User: The target is a DUF4279 domain-containing protein from Comamonas: MQFDDDYPSCLETYATLRIFSEKLSAAEIAVALGLSATESFSRGDFFGSKGRIRRHSGWLLSTQGLVTSRDGRRHLAWLLDRLRNKAEGLESLRKSGADLDISCYYLSVGQGGPIMSSEQMLELGQLGLDVWWDVYFDSDI

The starting nanobody, numbered sequentially along its chain, is: QVQLQESGGGLVQAGGSLRLSCAASGSRIRTYEATWYRQAPGKQREWVATMDPRGNTDYASSVEGRFTLSRDNAKNTVYLQMNSLKPEDTAVYYCNLERQALTYWGQGTQVTVSS

The two are predicted to dock like this:
């Protein structure tokens, strides 16, 4: 797949596979997938506002700080290279009650948004992974 | 990697003021929820104040009216202005940034308020 690492509408982007579980620890999720998280947290950890605590563990595999590109397709490719043979592990986690998705951060220059390839959409669909986009527009443009 | 550096703590007399800073590198702070927590010796960590990406702020009742949270996007820094300080405000103050469940903590800065 050809990428445009200087994709014109993008200032910053990354992709994160997120797995949340009330039952499994981050370590147990890692064993189920045969993959290590880039970041994780436990039930009871503080986060965000008003002294809220995590009600579930989190296992996060993120391209932030690891993949340098303004092309979202390169970030998804990085994840898919690691997930391609993990369909059984992902399904096992879903059956245990875990919530899974891919979260994509995208900061646009002011107009235009991310591009996804049809091949990547098919592969994500075969893995049962929804993608949601957290899009911001840079007011300094 | 996103990194946070806290500063501005110190020793101050009751009734005095301090300004804490949380400078971020590796990402744009404006897209994060920014939170200050504090922890006194032998106490649980306590929420102090939060600013969301839109700039909306919220404060613990124990500090409301005395503390002001602000952000300078050009300097990539969040500030906590602490006025009318009391001995019970003595604690280590921690900065936290969160976006999409990815979270980052500073090392903490000590604030000591003497009578």
């Amino acid at each position: 797949m050809q990428f445009d690492d200087d994709y014109p509408s993008c200032l910053e982007t990354y992709a994160t596979l997120r797995i949340f579980s009330e039952k499994l620890s981050a370590a147990e999720i890692a064993v189920a997938l045969g993959l290590s998280a880039t970041e994780s947290f436990s039930r009871g950890d503080f986060f965000g506002s008003k002294g809220r605590i995590r009600r579930h563990s989190g296992w996060l595999l993120s391209t932030q700080g690891l993949v340098t590109s303004r092309d979202g397709r390169r970030h998804l490719a990085w994840l898919l290279d690691r997930l391609r043979n993990k369909a059984e592990g992902l399904e096992s986690l879903r059956k245990s009650g875990a919530d899974l998705d891919i979260s994509c951060y995208y900061l646009s220059v002011g107009q235009g948004g991310p591009i996804m390839s049809s091949e990547q959409m098919l592969e994500l669909g075969q893995l049962g992974l929804d993608v949601w986009w957290d899009v911001y527009f840079d007011s300094d443009i | 990697q996103v990194q946070l550096q806290e500063s501005g703590g110190g020793l101050v007399q009751a009734g005095g003021s301090l300004r804490l800073s949380c400078a971020a590198s590796g990402s744009r702070i404006r897209t994060y929820e920014a939170t200050w927590y504090r922890q006194a010796p032998g106490k649980q960590r306590e929420w102090v104040a939060t600013m969301d990406p839109r700039g909306n702020t919220d404060y613990a009742s124990s500090v409301e009216g005395r503390f002001t949270l602000s952000r300078d996007n050009a300097k990539n820094t969040v500030y906590l202005q602490m006025n009318s300080l009391k001995p019970e405000d003595t604690a280590v103050y921690y900065c936290n940034l969160e976006r999409q469940a990815l979270t980052y903590w500073g090392q903490g800065t000590q604030v000591t308020v003497s009578s």

Reply: Every structure and every effect on binding here is a computational prediction, not a measurement.

User: What does R30→E + E33→K + L102→R do to the nanobody?

Reply: These CDR1 and CDR3 residues have no reliable contacts, since the starting design has no well-defined pose. The candidate is predicted to bind more weakly. It remains unplaced, so contacts cannot explain why.

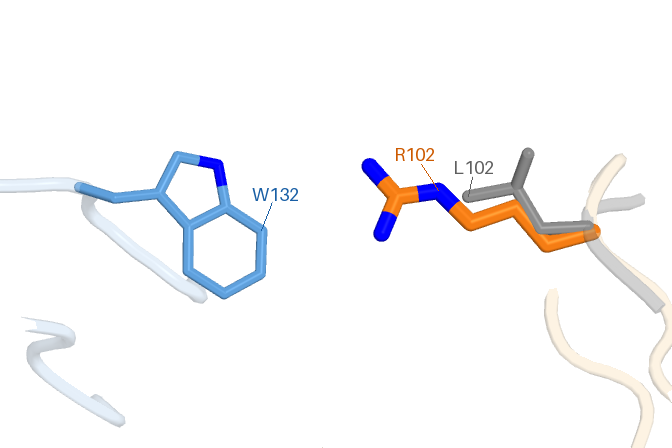
L102→R near target W132, with the old binder overlaid on the new pose; old side chains are gray, new ones orange and target residues blue. In every panel, a dashed line is a polar contact in that particular model; some don't hold up in repeat predictions, and the text doesn't count them.

User: What about R99→Y + A101→E?

Reply: Both lie in CDR3, again without known partners. The pair is predicted to be deleterious, and the pose stays uncertain.

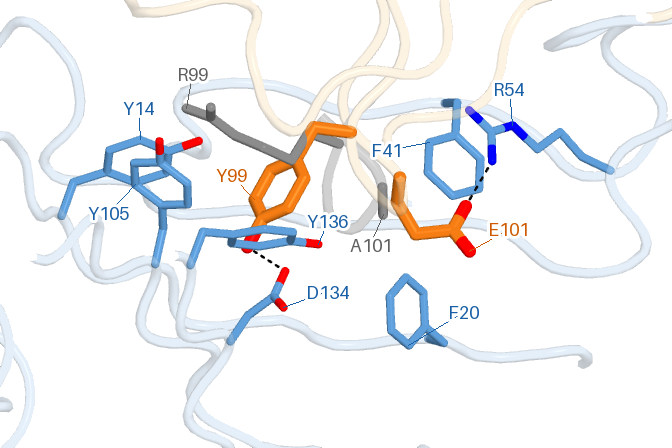
R99→Y + A101→E among target Y14, F20, F41 and D134.

User: And T50→G?

Reply: T50, in CDR2, has no dependable contacts either. This edit is predicted to be beneficial and becomes the baseline. A credible pose emerges, with G50 grazing target S49. Removing the side chain may make room for that target loop.

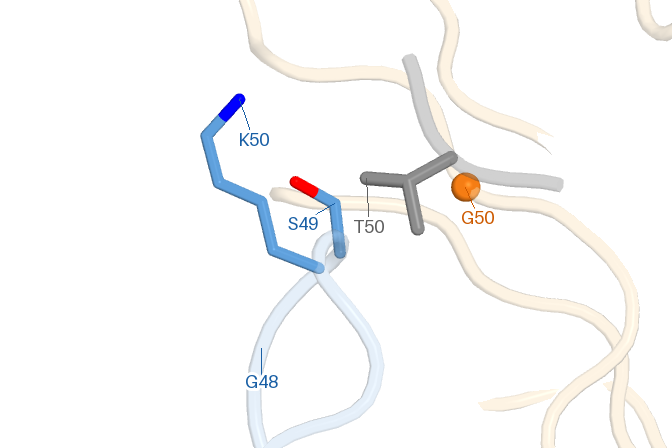
T50→G beside target G48, S49 and K50.

User: How does G26→H + T103→Y fare?

Reply: G26 in CDR1 has no consistent partner, while T103 in CDR3 hydrogen-bonds through its backbone to target E39. Weaker binding is predicted. H26 brushes target E12, and Y103 keeps the backbone bond, bonds to the target S40 backbone and rests against S40 and F41. These added contacts do not explain the loss.

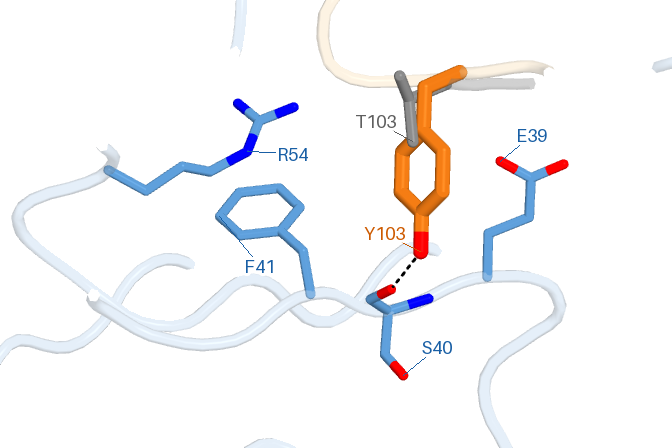
T103→Y near target E39, S40 and F41.

User: What happens with R30→S?

Reply: R30 in CDR1 lies against target I141. The edit is predicted to be neutral, so the baseline stands. Serine hardly reaches I141, suggesting that this contact contributes little.

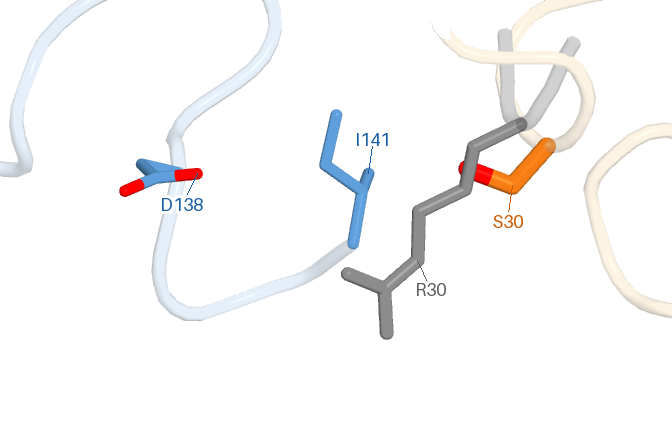
R30→S near target D138 and I141.

User: And T103→Y by itself?

Reply: T103 has its backbone bond to target E39. The candidate is predicted to bind much more weakly, and its pose becomes unreliable. The ring may be hard to accommodate here, although it found contacts when paired with H26.

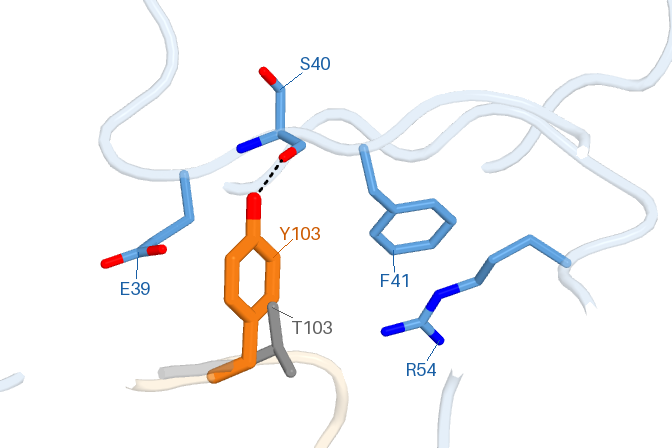
T103→Y alone, with target E39, S40, F41 and R54.

User: What does E98→A do?

Reply: E98 in CDR3 forms a salt bridge with target R54, bonds to the G48 backbone and leans on F47. The edit is predicted to be strongly deleterious, leaving no trustworthy pose. Alanine can make neither polar interaction, so the carboxylate probably anchors the loop.

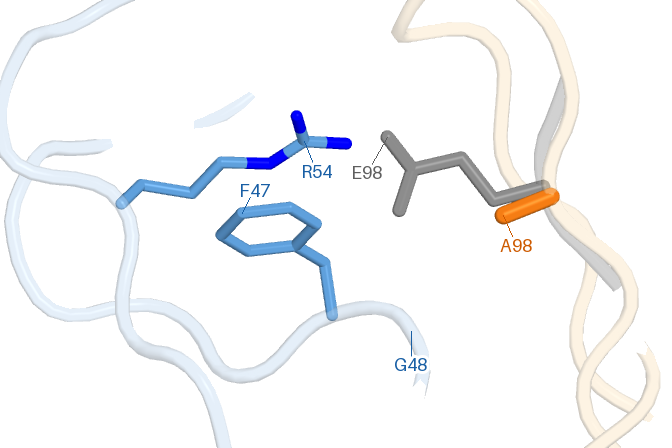
E98→A beside target F47, G48 and R54.

User: How about G50→H?

Reply: G50 only skims target S49. With histidine, the nanobody is predicted to bind more weakly and has no clear placement. As with the original threonine, a side chain here may crowd the target loop.

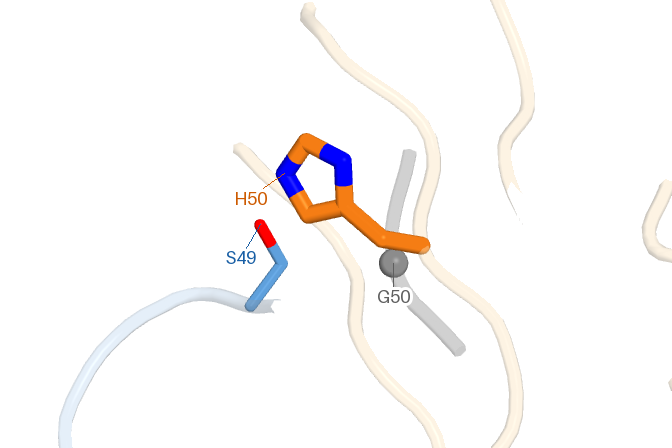
G50→H next to target S49.

User: What about S27→T + D58→N + T103→Q?

Reply: S27 in CDR1 hydrogen-bonds to target E12, D58 in CDR2 pairs with target K50, and T103 has its backbone bond to target E39. The candidate is predicted to bind more tightly, and all three edits enter the baseline. T27 lightly touches target E12 and Q64, N58 packs against K50, and Q103 bonds to the target F46 backbone. Glutamine's reach may help, but no edit is isolated.

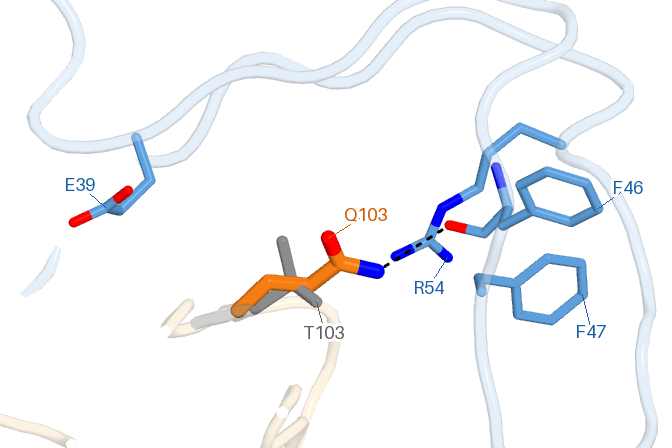
T103→Q among target E39, F46, F47 and R54.

User: And I29→V + G50→T + N58→D?

Reply: I29 in CDR1 has no regular partner, G50 grazes target S49, and N58 rests on target K50. The set is predicted to be strongly deleterious, with no dependable pose. Threonine's return at 50 is a plausible cause, since I29→V is conservative and D58 was compatible with an earlier pose.

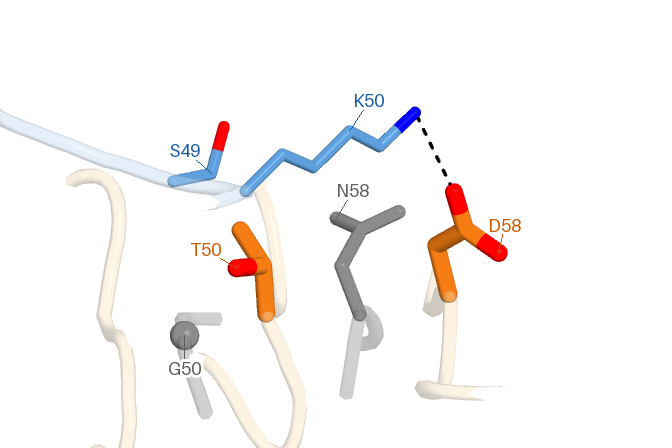
N58→D + G50→T near target S49 and K50.

User: What comes of T31→Q + N58→K + R99→S?

Reply: T31 in CDR1 bonds to target Y105 and packs against it and Y136. N58 touches target K50. R99 forms a salt bridge with target E12, bonds to Y14 and lies against Y14 and Y105. Far weaker binding is predicted, and the pose is lost. Serine cannot replace arginine's reach or charge, and K58 may repel target K50, but the effects cannot be separated.

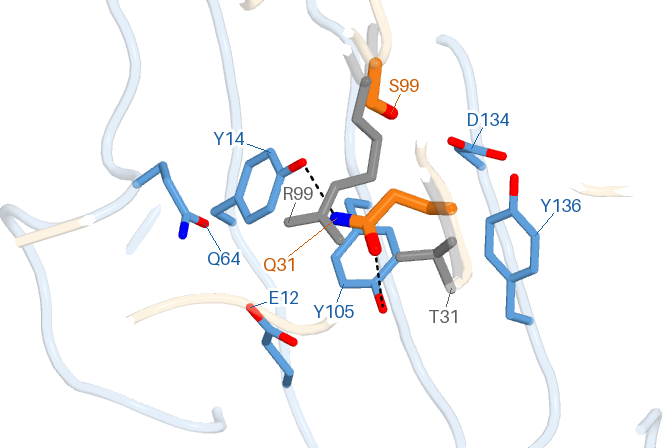
T31→Q + R99→S near target E12, Y14, Y105 and Y136.

User: And T31→Q + E98→Y + R99→V?

Reply: T31 and R99 engage the target's tyrosines, with R99 also pairing with target E12 and E98 with target R54. This candidate is also predicted to bind much more weakly and cannot be placed reliably. Losing both salt bridges is a likely reason, though Q31 could contribute.

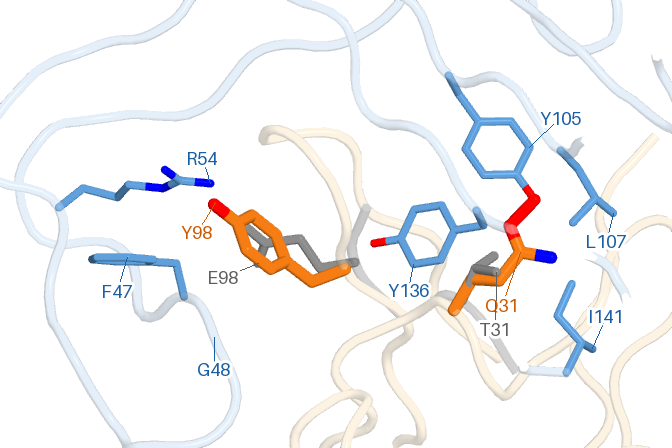
T31→Q + E98→Y near target F47, R54, Y105 and Y136.

User: What does G50→T + Q103→S do?

Reply: G50 sits just off target S49, and Q103 bonds to the target F46 backbone. The pair is predicted to be highly deleterious. T50 presses on S49, while S103 loses its bond and only brushes target E39 and R54. Binder Y37 trades packing on target F46 for bonds to the F47 and G48 backbones, and binder E33 leaves G48. Threonine may displace this loop, or serine may be too short.

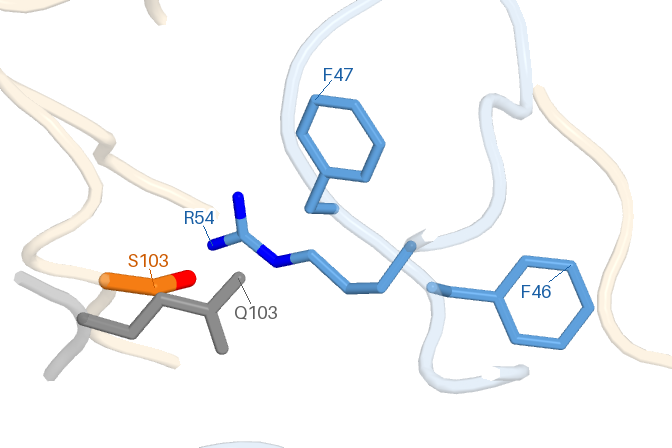
Q103→S near target F46, F47 and R54.

User: How does Y104→V fare?

Reply: Y104 in CDR3 hydrogen-bonds to target Q64. The edit is predicted to be beneficial and joins the baseline. Valine has no lasting target contact, and binder N58 leaves target K50. However, binder T27 now bonds to target E12, R45 packs against target F46, and A101's backbone bonds to target R54. The smaller side chain may let the nanobody settle differently.

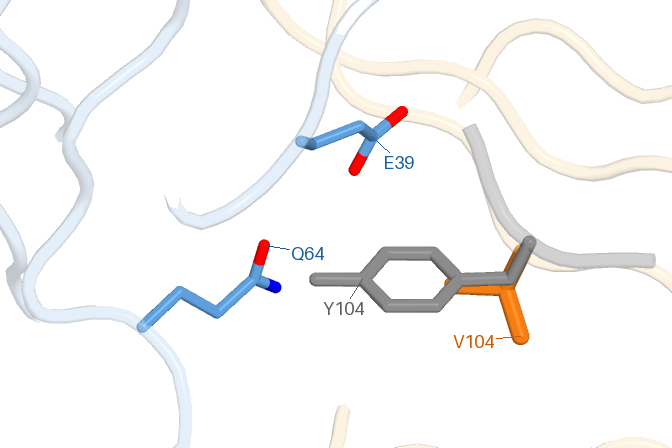
Y104→V with target E39 and Q64.

User: What about M51→V + Q100→H?

Reply: M51 in CDR2 grazes target S49. Q100 in CDR3 bonds to target S103 and D134 and packs against target S103, Y105 and W132. Tighter binding is predicted, so both edits are carried forward. V51 still grazes S49, while H100 lies against W132 and bonds through its backbone to target R18. Binder Y37 and W47 gain bonds to the target F46 and G48 backbones, respectively, and W47 packs on F46, while binder T27, R30 and T31 lose hydrogen bonds. A closer framework fit may explain the gain, but neither edit can be credited alone.

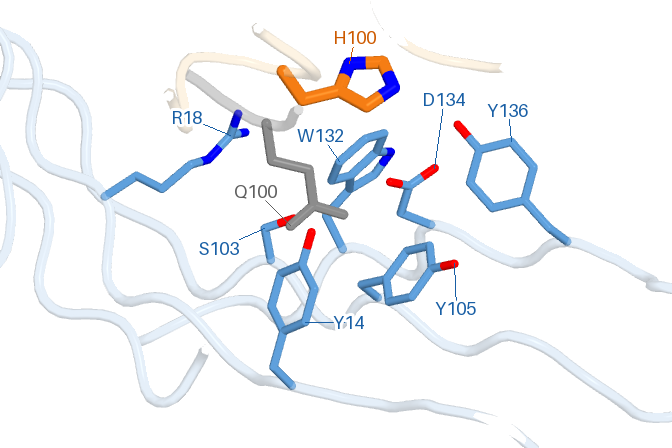
Q100→H among target R18, S103, W132 and D134.

User: And A34→R?

Reply: A34 in CDR1 has only a glancing contact with target S49. The candidate is predicted to bind far more weakly. Arginine touches S49 just as lightly, binder L102 leaves target Q64, and binder T27, R28 and E98 gain contacts. This does not clearly explain the drop; the large charged side chain may disturb the nanobody's own packing.

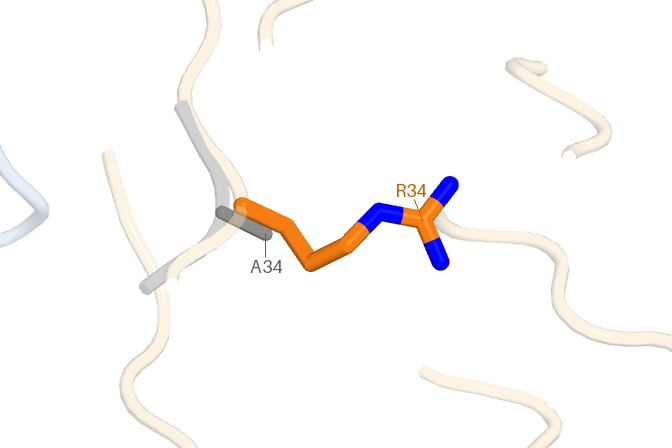
A34→R, with no target residue close enough to be drawn.

User: Which design comes out best, and what does this target want?

Reply: The best carries S27→T + T50→G + M51→V + D58→N + Q100→H + T103→Q + Y104→V. It has a confidently modelled interface and is predicted to bind much more tightly than the start: QVQLQESGGGLVQAGGSLRLSCAASGTRIRTYEATWYRQAPGKQREWVAGVDPRGNTNYASSVEGRFTLSRDNAKNTVYLQMNSLKPEDTAVYYCNLERHALQVWGQGTQVTVSS

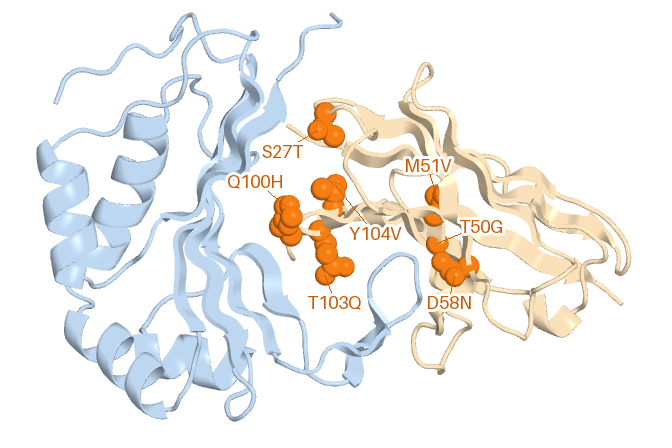
The final complex, with the target pale blue, the binder pale orange and side chains that differ from the start as orange spheres.

The predictions favor a CDR3 with two opposite charges: an acid at 98 for target R54, and arginine at 99, which now pairs with target D134 amid Y14, Y105 and Y136. Next, H100 meets target W132, small A101 fits against target F20 and F41, and hydrophobic L102 covers target Y14, L60, S62 and Q64. Polar Q103 now bonds to target E39. In CDR1, R28 pairs with target D138 and T31 rests on target Y136.

The target's stretch from F46 to G51 is held by binder aromatics Y37 and W47 and polar E33, T35 and N58, largely through bonds to its backbone. Many of these preferences rest on modelled contacts alone. Single edits support glycine at 50, glutamate at 98 and valine over tyrosine at 104, while position 30 tolerates serine. The predictions argue against threonine or histidine at 50, arginine at 34, tyrosine at 103, and giving up the charges at 98 and, less certainly, 99.